The starting design was a 120-residue nanobody (VHH), modelled with its CDR2 loop, CDR3 loop and one framework face against the helices and loops of a TraR/DksA family transcriptional regulator from Gammaproteobacteria. All structures and outcomes described here reflect computational predictions, not laboratory measurements.

Target sequence: MVDRLDKLLTLKEELSARIAKINTELHNRRTSGKFSEQVVDRQNDDVLLNLKSEAEQELEQINHALTKIENSVYGICEKCHGKISSERLDAIPFAANCRNCFE

Starting binder sequence: QVQLQESGGGLVQAGGSLRLSCAASGRTISSRVMAWFRQTPGKEREFVAAITQVLGTTLYADSVKGRLTISRGNAKNTVSLQMNVLKPDDTAVYYCAALNPSPGSAEDYWGQGTQVTVSS

Folding the sequences together gives this model.
């Protein structure tokens, strides 16, 4: 349990820092005064926005897993209410369901 | 479907280094959590390292932290495990896995394993 909490907090910190860097890059590009840089920045902005969206989805899963720890239901599949395998949780600490379970 | 092939295993003296590689054929593995596990005879398979699908955030078992490094290849269907300061306790068959983070979706995939032997 402590090991899984440590790993989730580490993932949360790293992911939050990455999102902050993406936000800074987006802000810097949008405040450029050069016309040609603004055109290139829009093309690159779409890539950064996709990356940010994907990172935010992963962060939400991590925050959900942290809430499950607070509520003493970490490692319990939300579909079948059985135990999520140790192998799955070792590699994907934020997994909410068993490999073959979904709503 | 995806097939995973490990390479880079072998015999090395304690304190030495090896680099394991895992290549996927078929589909890309960019949407998967990639992981390394290891197993010695008579023991349960244990987690070594994982790298997430989006930003490449890494996780390590405490027993290997600071000595082993997982990484993805550049846009290629490969993942690597750089192994430094190897100990006899690191002797095992190392397995690459491509794990689907989404429940109820496509299968998880496992390689056949590569032997790493660390002599004293």

Residues were numbered sequentially along each chain, without an antibody numbering scheme. The binder's CDR2 lay against a helical surface that included target Leu11, Glu14, Leu15, Arg18, Glu54 and Ala55. Binder Val33, Phe37, Phe47 and Ala50 covered a second patch, formed by target Glu87, Asp90, Ala91 and Ile92. Salt bridges joined binder Arg45 to target Glu87 and binder Asp108 to target Arg99. Each round made replacements in the current lead, initially this design.

In round 1, Val54→Ala was predicted to be affinity-enhancing, and the variant became the current lead. This CDR2 residue kept its contact with target Glu54 and added one with target Ala55, while binder Pro103 reached target Glu103. The smaller side chain may have let the loop settle closer to the helix.

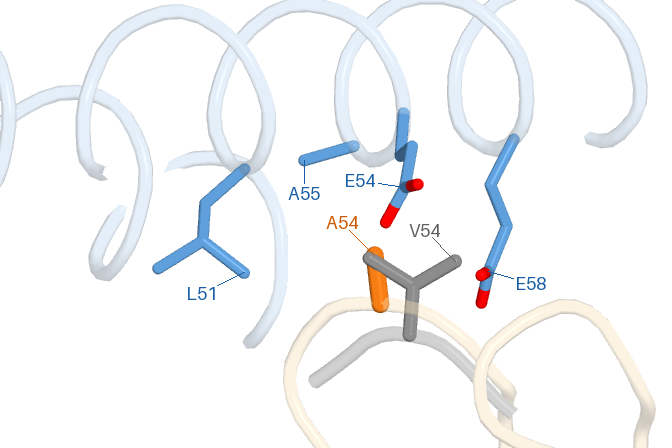
Val54→Ala, with the old side chain in gray, the new one in orange, and target Leu51, Glu54, Ala55 and Glu58 in blue. In every panel, a dashed line is a polar contact in that particular model; only those that persist from model to model count as bonds in the text.

In round 2, the computed effect of Thr57→Pro on binding was favorable, and the replacement was carried forward. Threonine had rested against target Leu11 and Glu14, and proline also reached Leu15. Elsewhere in CDR2, Thr52 gained contact with target Phe94, while Leu55 lost contact with target Ala55. The compact, nonpolar ring plausibly suited the target's leucines and restrained the loop.

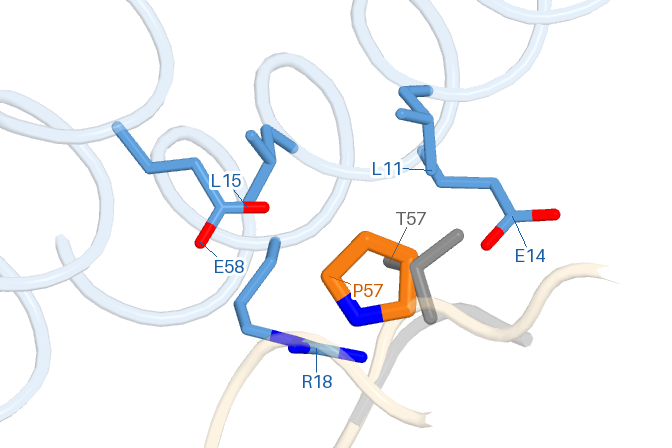
Thr57→Pro beside target Leu11, Glu14, Leu15, Arg18 and Glu58.

In round 3, Thr28→Asn + Gln53→Pro improved predicted affinity for the target, and both replacements entered the current lead. Position 28 in CDR1 had no persistent target contact before or after. In CDR2, Gln53 had hydrogen-bonded to target Glu58 and the backbone of Glu54, whereas proline only grazed Glu58. However, binder Phe37, Ala54 and Leu55 gained packing against target Ala91, Ala55 and Leu15, respectively. A stiffer loop may have outweighed the lost hydrogen bonds, although the two replacements were not tested separately.

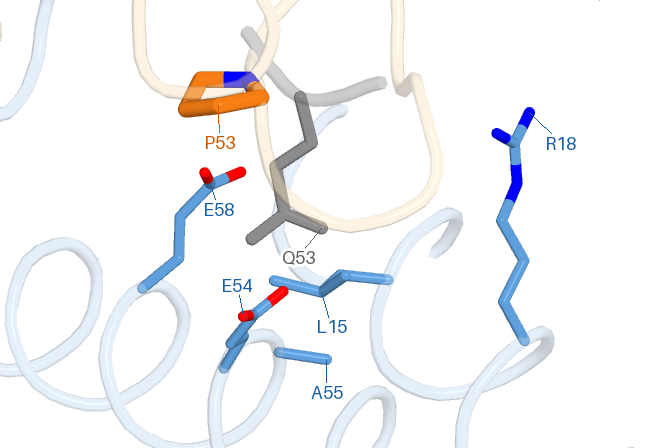
Gln53→Pro with target Leu15, Arg18, Glu54, Ala55 and Glu58.

In round 4, the binder carrying Val33→Phe was predicted to bind far more loosely and was set aside. The CDR1 valine had contacted target Ile92, and the ring extended to Ala91 and Phe94 as well. Meanwhile, binder Thr52 lost target Phe94, and binder Leu55 lost target Leu15 and Ala55. The added bulk appeared to make its contacts at the expense of CDR2.

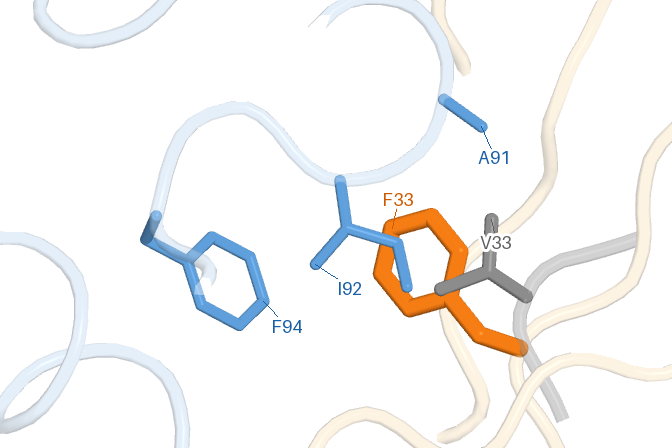
Val33→Phe next to target Ala91, Ile92 and Phe94.

Round 5 introduced Ala50→Val + Leu99→Phe. Relative to the current lead, modelled affinity was sharply lowered, and neither was kept. Position 50 in CDR2 still met target Ala91, and position 99 in CDR3 spread from target Ile92 onto Ala91. Although some contacts formed elsewhere, the binder's framework residues Phe37 and Phe47 both lost target Ala91. Crowding around that alanine was a plausible cause, but it could not be assigned to either replacement.

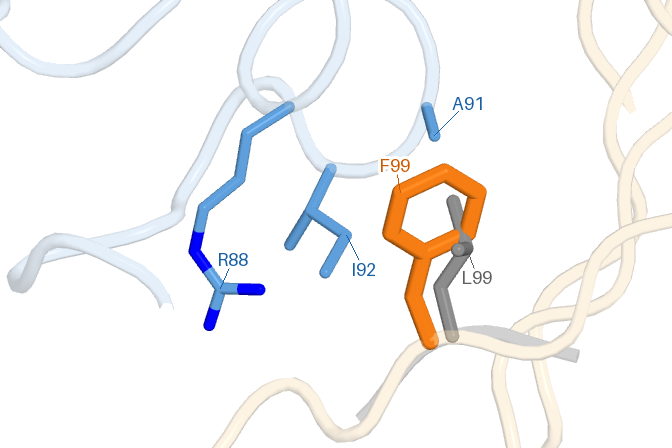
Leu99→Phe near target Arg88, Ala91 and Ile92.

In round 6, the complex bearing Pro53→Ile was predicted to be looser than that of the current lead, so proline stayed. Isoleucine only brushed target Glu54 and Glu58, much as proline had brushed Glu58. Binder Thr52 lost its packing with target Phe94, and binder Thr58 lost its backbone hydrogen bond to target Glu14. This suggested that position 53 mattered more for loop shape than for direct contact.

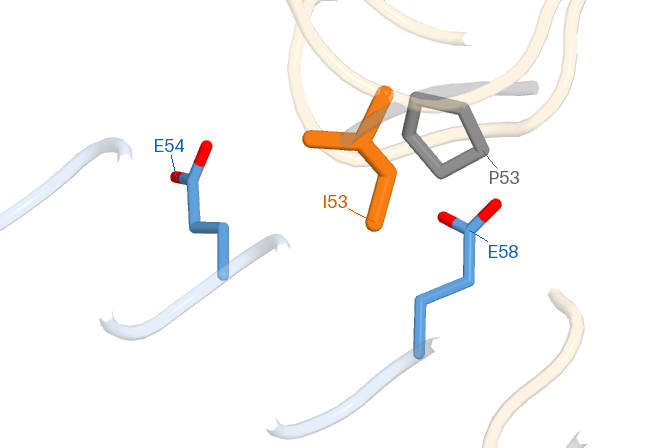
Pro53→Ile alongside target Glu54 and Glu58.

In round 7, Gly56→Asp was computed to be roughly affinity-neutral, and the current lead was unchanged. Both residues hydrogen-bonded to target Arg18 through the CDR2 backbone, and aspartate added no salt bridge despite the nearby positive charge. A contact made by the main chain probably explained the tolerance.

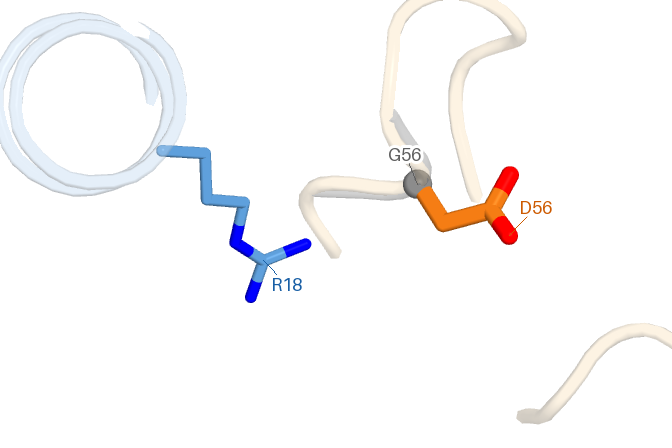
Gly56→Asp with target Arg18.

In round 8, the predicted effect of Asp108→Trp on binding was strongly unfavorable, and the variant was dropped. The CDR3 aspartate had lain against target Arg99 and formed a salt bridge with it. The variant could not be placed reliably on the target, so its contacts were unknown. Exchanging a small acid for a large, neutral ring would be expected to abolish that charge pairing.

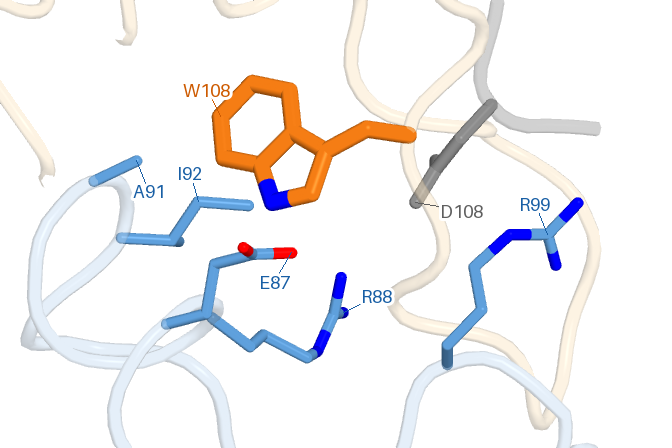
Asp108→Trp, with the variant superimposed on the earlier design's pose, near target Glu87, Arg88, Ile92 and Arg99.

In round 9, Thr52→Trp greatly weakened modelled affinity and was not retained. The CDR2 threonine had hydrogen-bonded to target Glu58 and touched Phe94. Tryptophan gave up that bond, contacted target Leu11, Ile62, Pro93 and Phe94, and hydrogen-bonded to the backbone of target Ala91. Yet binder Leu55 lost target Leu15 and Ala55, and binder Phe37 lost target Ala91. As in round 4, a large ring seemed to unseat other parts of the interface.

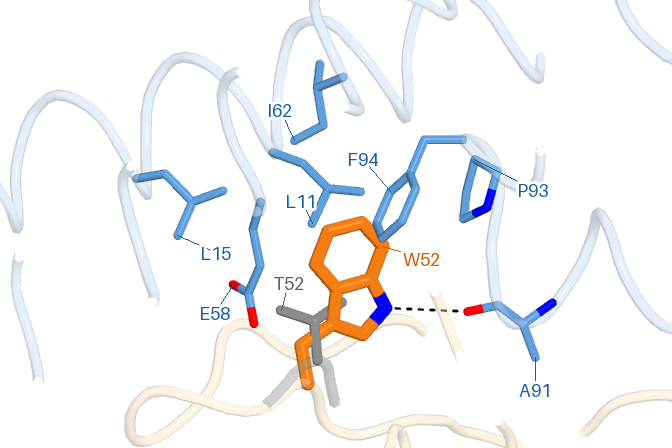
Thr52→Trp among target Leu11, Glu58, Ile62, Ala91, Pro93 and Phe94.

In round 10, the binder with Gly104→Leu + Ala106→Gly was expected to bind about as tightly as the current lead, which stayed in place. Position 104 skimmed target Phe102 both before and after, and position 106 exchanged a faint contact with target Arg99 for one with Phe102. Binder Trp110 lost contact with target Glu87. These CDR3 positions appeared too peripheral to contribute much.

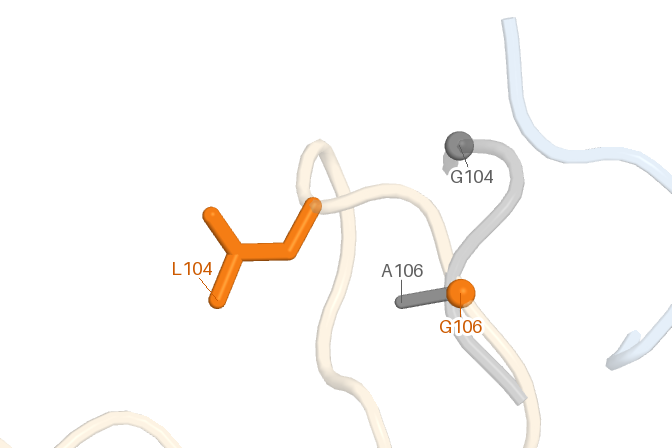
Gly104→Leu + Ala106→Gly, with the old binder superimposed on the new pose and no target residue near enough to be drawn.

Round 11 paired Thr58→Pro + Asp108→Ser. Predicted affinity fell far below that of the current lead, and the pair was discarded. No dependable placement on the target emerged. Serine lacked the charge to pair with target Arg99, while proline, having no amide hydrogen, may have disturbed the backbone hydrogen bond between CDR2 position 58 and target Glu14. Either or both could have been responsible.

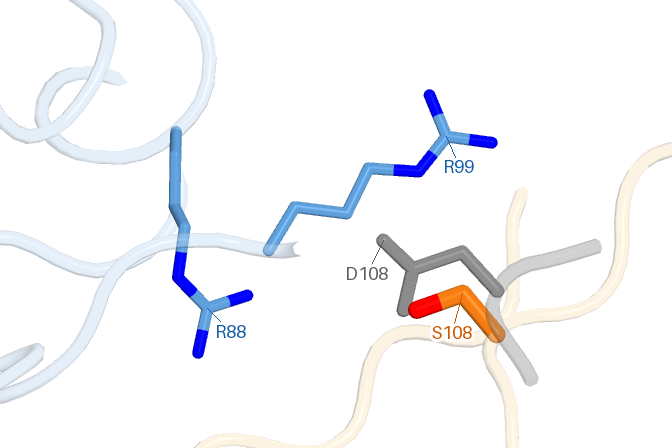
Asp108→Ser beside target Arg88 and Arg99.

In round 12, the complex formed with Leu55→Ala was modelled as looser, and leucine was kept. This CDR2 side chain had spanned target Leu15, Arg18, Ile22, Leu51 and Ala55. Alanine retained only the packing and backbone hydrogen bond with target Arg18, and binder Thr58 also lost its bond to target Glu14. Leucine probably anchored the loop by covering a largely hydrophobic patch that a methyl group could not fill.

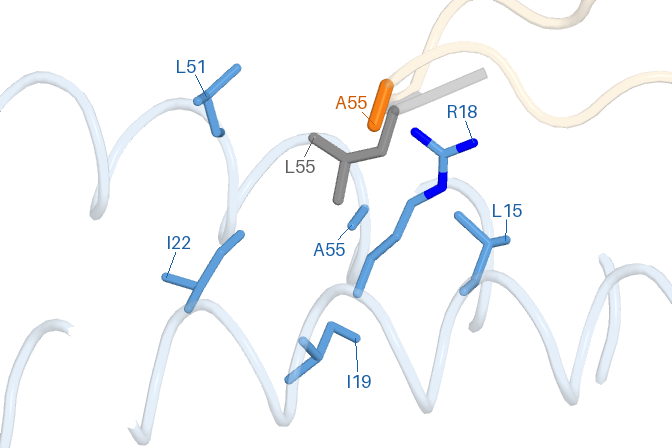
Leu55→Ala facing target Leu15, Arg18, Ile19, Ile22, Leu51 and Ala55.

In round 13, Leu55→Gly + Asp108→Glu was predicted to be affinity-reducing and was not adopted. Glycine kept only a marginal contact with target Arg18. Glutamate preserved the salt bridge to target Arg99 and added another to Arg88. Given round 12, removal of the leucine was the likelier cause, although the effect of glutamate alone remained unknown.

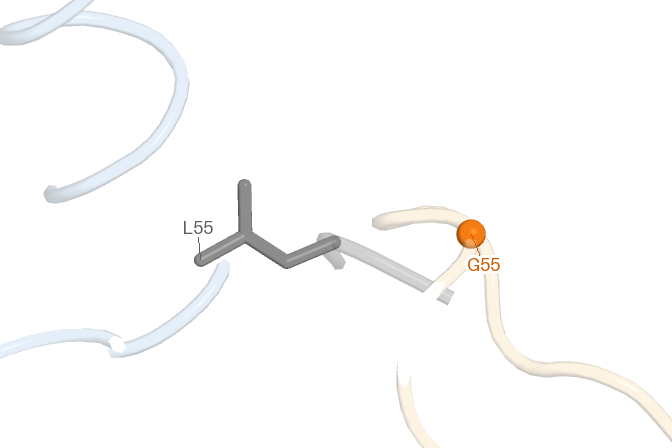
Leu55→Gly, with the old binder overlaid on the new pose and no target residue close enough to show.

In round 14, the computed effect of Pro57→Tyr on binding was highly unfavorable, and proline remained. Tyrosine maintained contact with target Glu14 and Leu15 and added a hydrogen bond to the Glu14 backbone. However, binder Thr52 lost both target Glu58 and Phe94, and binder Ala54 lost target Ala55. With threonine and tyrosine both ranked below proline, the small, rigid ring appeared to help position the rest of CDR2.

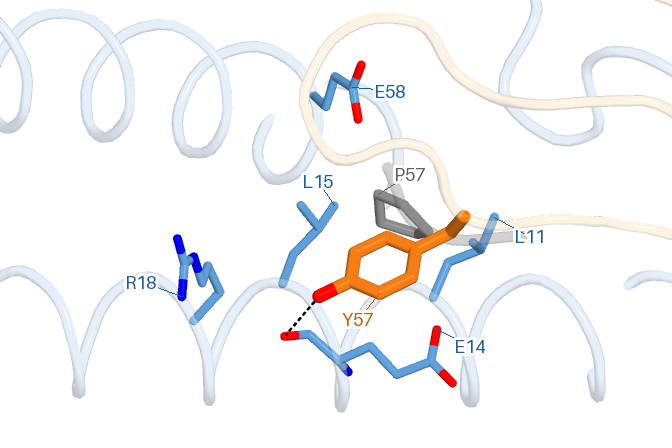
Pro57→Tyr with target Leu11, Glu14, Leu15, Arg18 and Glu58.

In round 15, Thr52→Ala weakened predicted affinity, leaving the current lead unchanged. Alanine lost the hydrogen bond to target Glu58 and the packing with Phe94, keeping only a glancing contact with Glu58. Together with round 9, this suggested that the site suited a compact side chain with both a hydrogen-bond donor and some nonpolar surface.

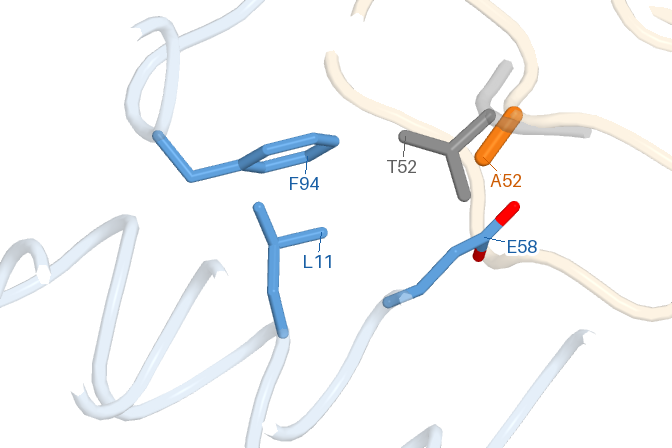
Thr52→Ala near target Leu11, Glu58 and Phe94.

In round 16, the binder bearing Pro101→Gly + Asp108→Gln was predicted to bind much more loosely and was rejected. Its position on the target was too uncertain for contacts to be assigned. In CDR3, glycine removed a ring that had rested on target Ile92 and Phe94, and glutamine removed the charge opposite target Arg99. Both losses were plausible causes, and their shares could not be separated.

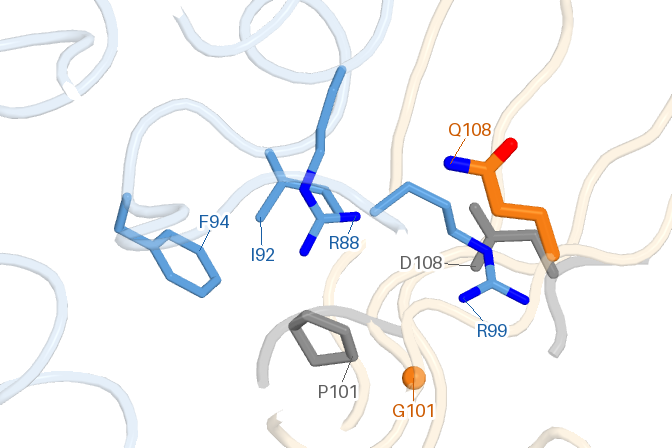
Pro101→Gly + Asp108→Gln, with the variant overlaid on the earlier design's pose, beside target Arg88, Ile92, Phe94 and Arg99.

The best design overall was the lead established in round 3, carrying Thr28→Asn + Gln53→Pro + Val54→Ala + Thr57→Pro. Its predicted binding was far better than that of the starting design, and its interface was modelled with confidence.

Final binder sequence: QVQLQESGGGLVQAGGSLRLSCAASGRNISSRVMAWFRQTPGKEREFVAAITPALGPTLYADSVKGRLTISRGNAKNTVSLQMNVLKPDDTAVYYCAALNPSPGSAEDYWGQGTQVTVSS

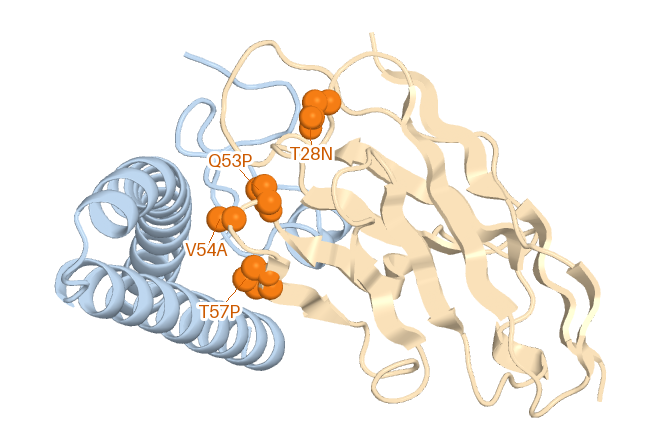
The whole final complex, with the target in pale blue, the binder in pale orange, and side chains that differ from the start as orange spheres.

Against this target, the predictions favored a compact, probably rigid CDR2 laid along the helices. Binder Thr52 supplied a small polar partner for target Glu58, Ala54 sat close to target Ala55, and Leu55 covered the hydrophobic patch around target Leu15, Ile22 and Leu51. Proline was preferred at binder position 57 and, on less direct evidence, at 53. The backbone of binder residues 55, 56, 58 and 60 provided hydrogen bonds to target Arg18, Glu14 and Lys7.

On the second patch, the predictions favored keeping the binder's existing nonpolar set of Val33, Phe37, Phe47, Ala50, Leu99 and Pro101 around target Ala91, Ile92 and Phe94. They also favored an acid at binder position 108, opposite target Arg99: every variant lacking one fared far worse, although only tryptophan was tested alone. Binder positions 56, 104 and 106 tolerated the replacements tried. The changes to avoid were large aromatic residues at 33, 52 or 57, joint enlargement of 50 and 99, truncation of Thr52 or Leu55, and loss of the charge at 108. Extra contacts from a bulkier side chain did not improve predicted binding when established contacts were lost along the way.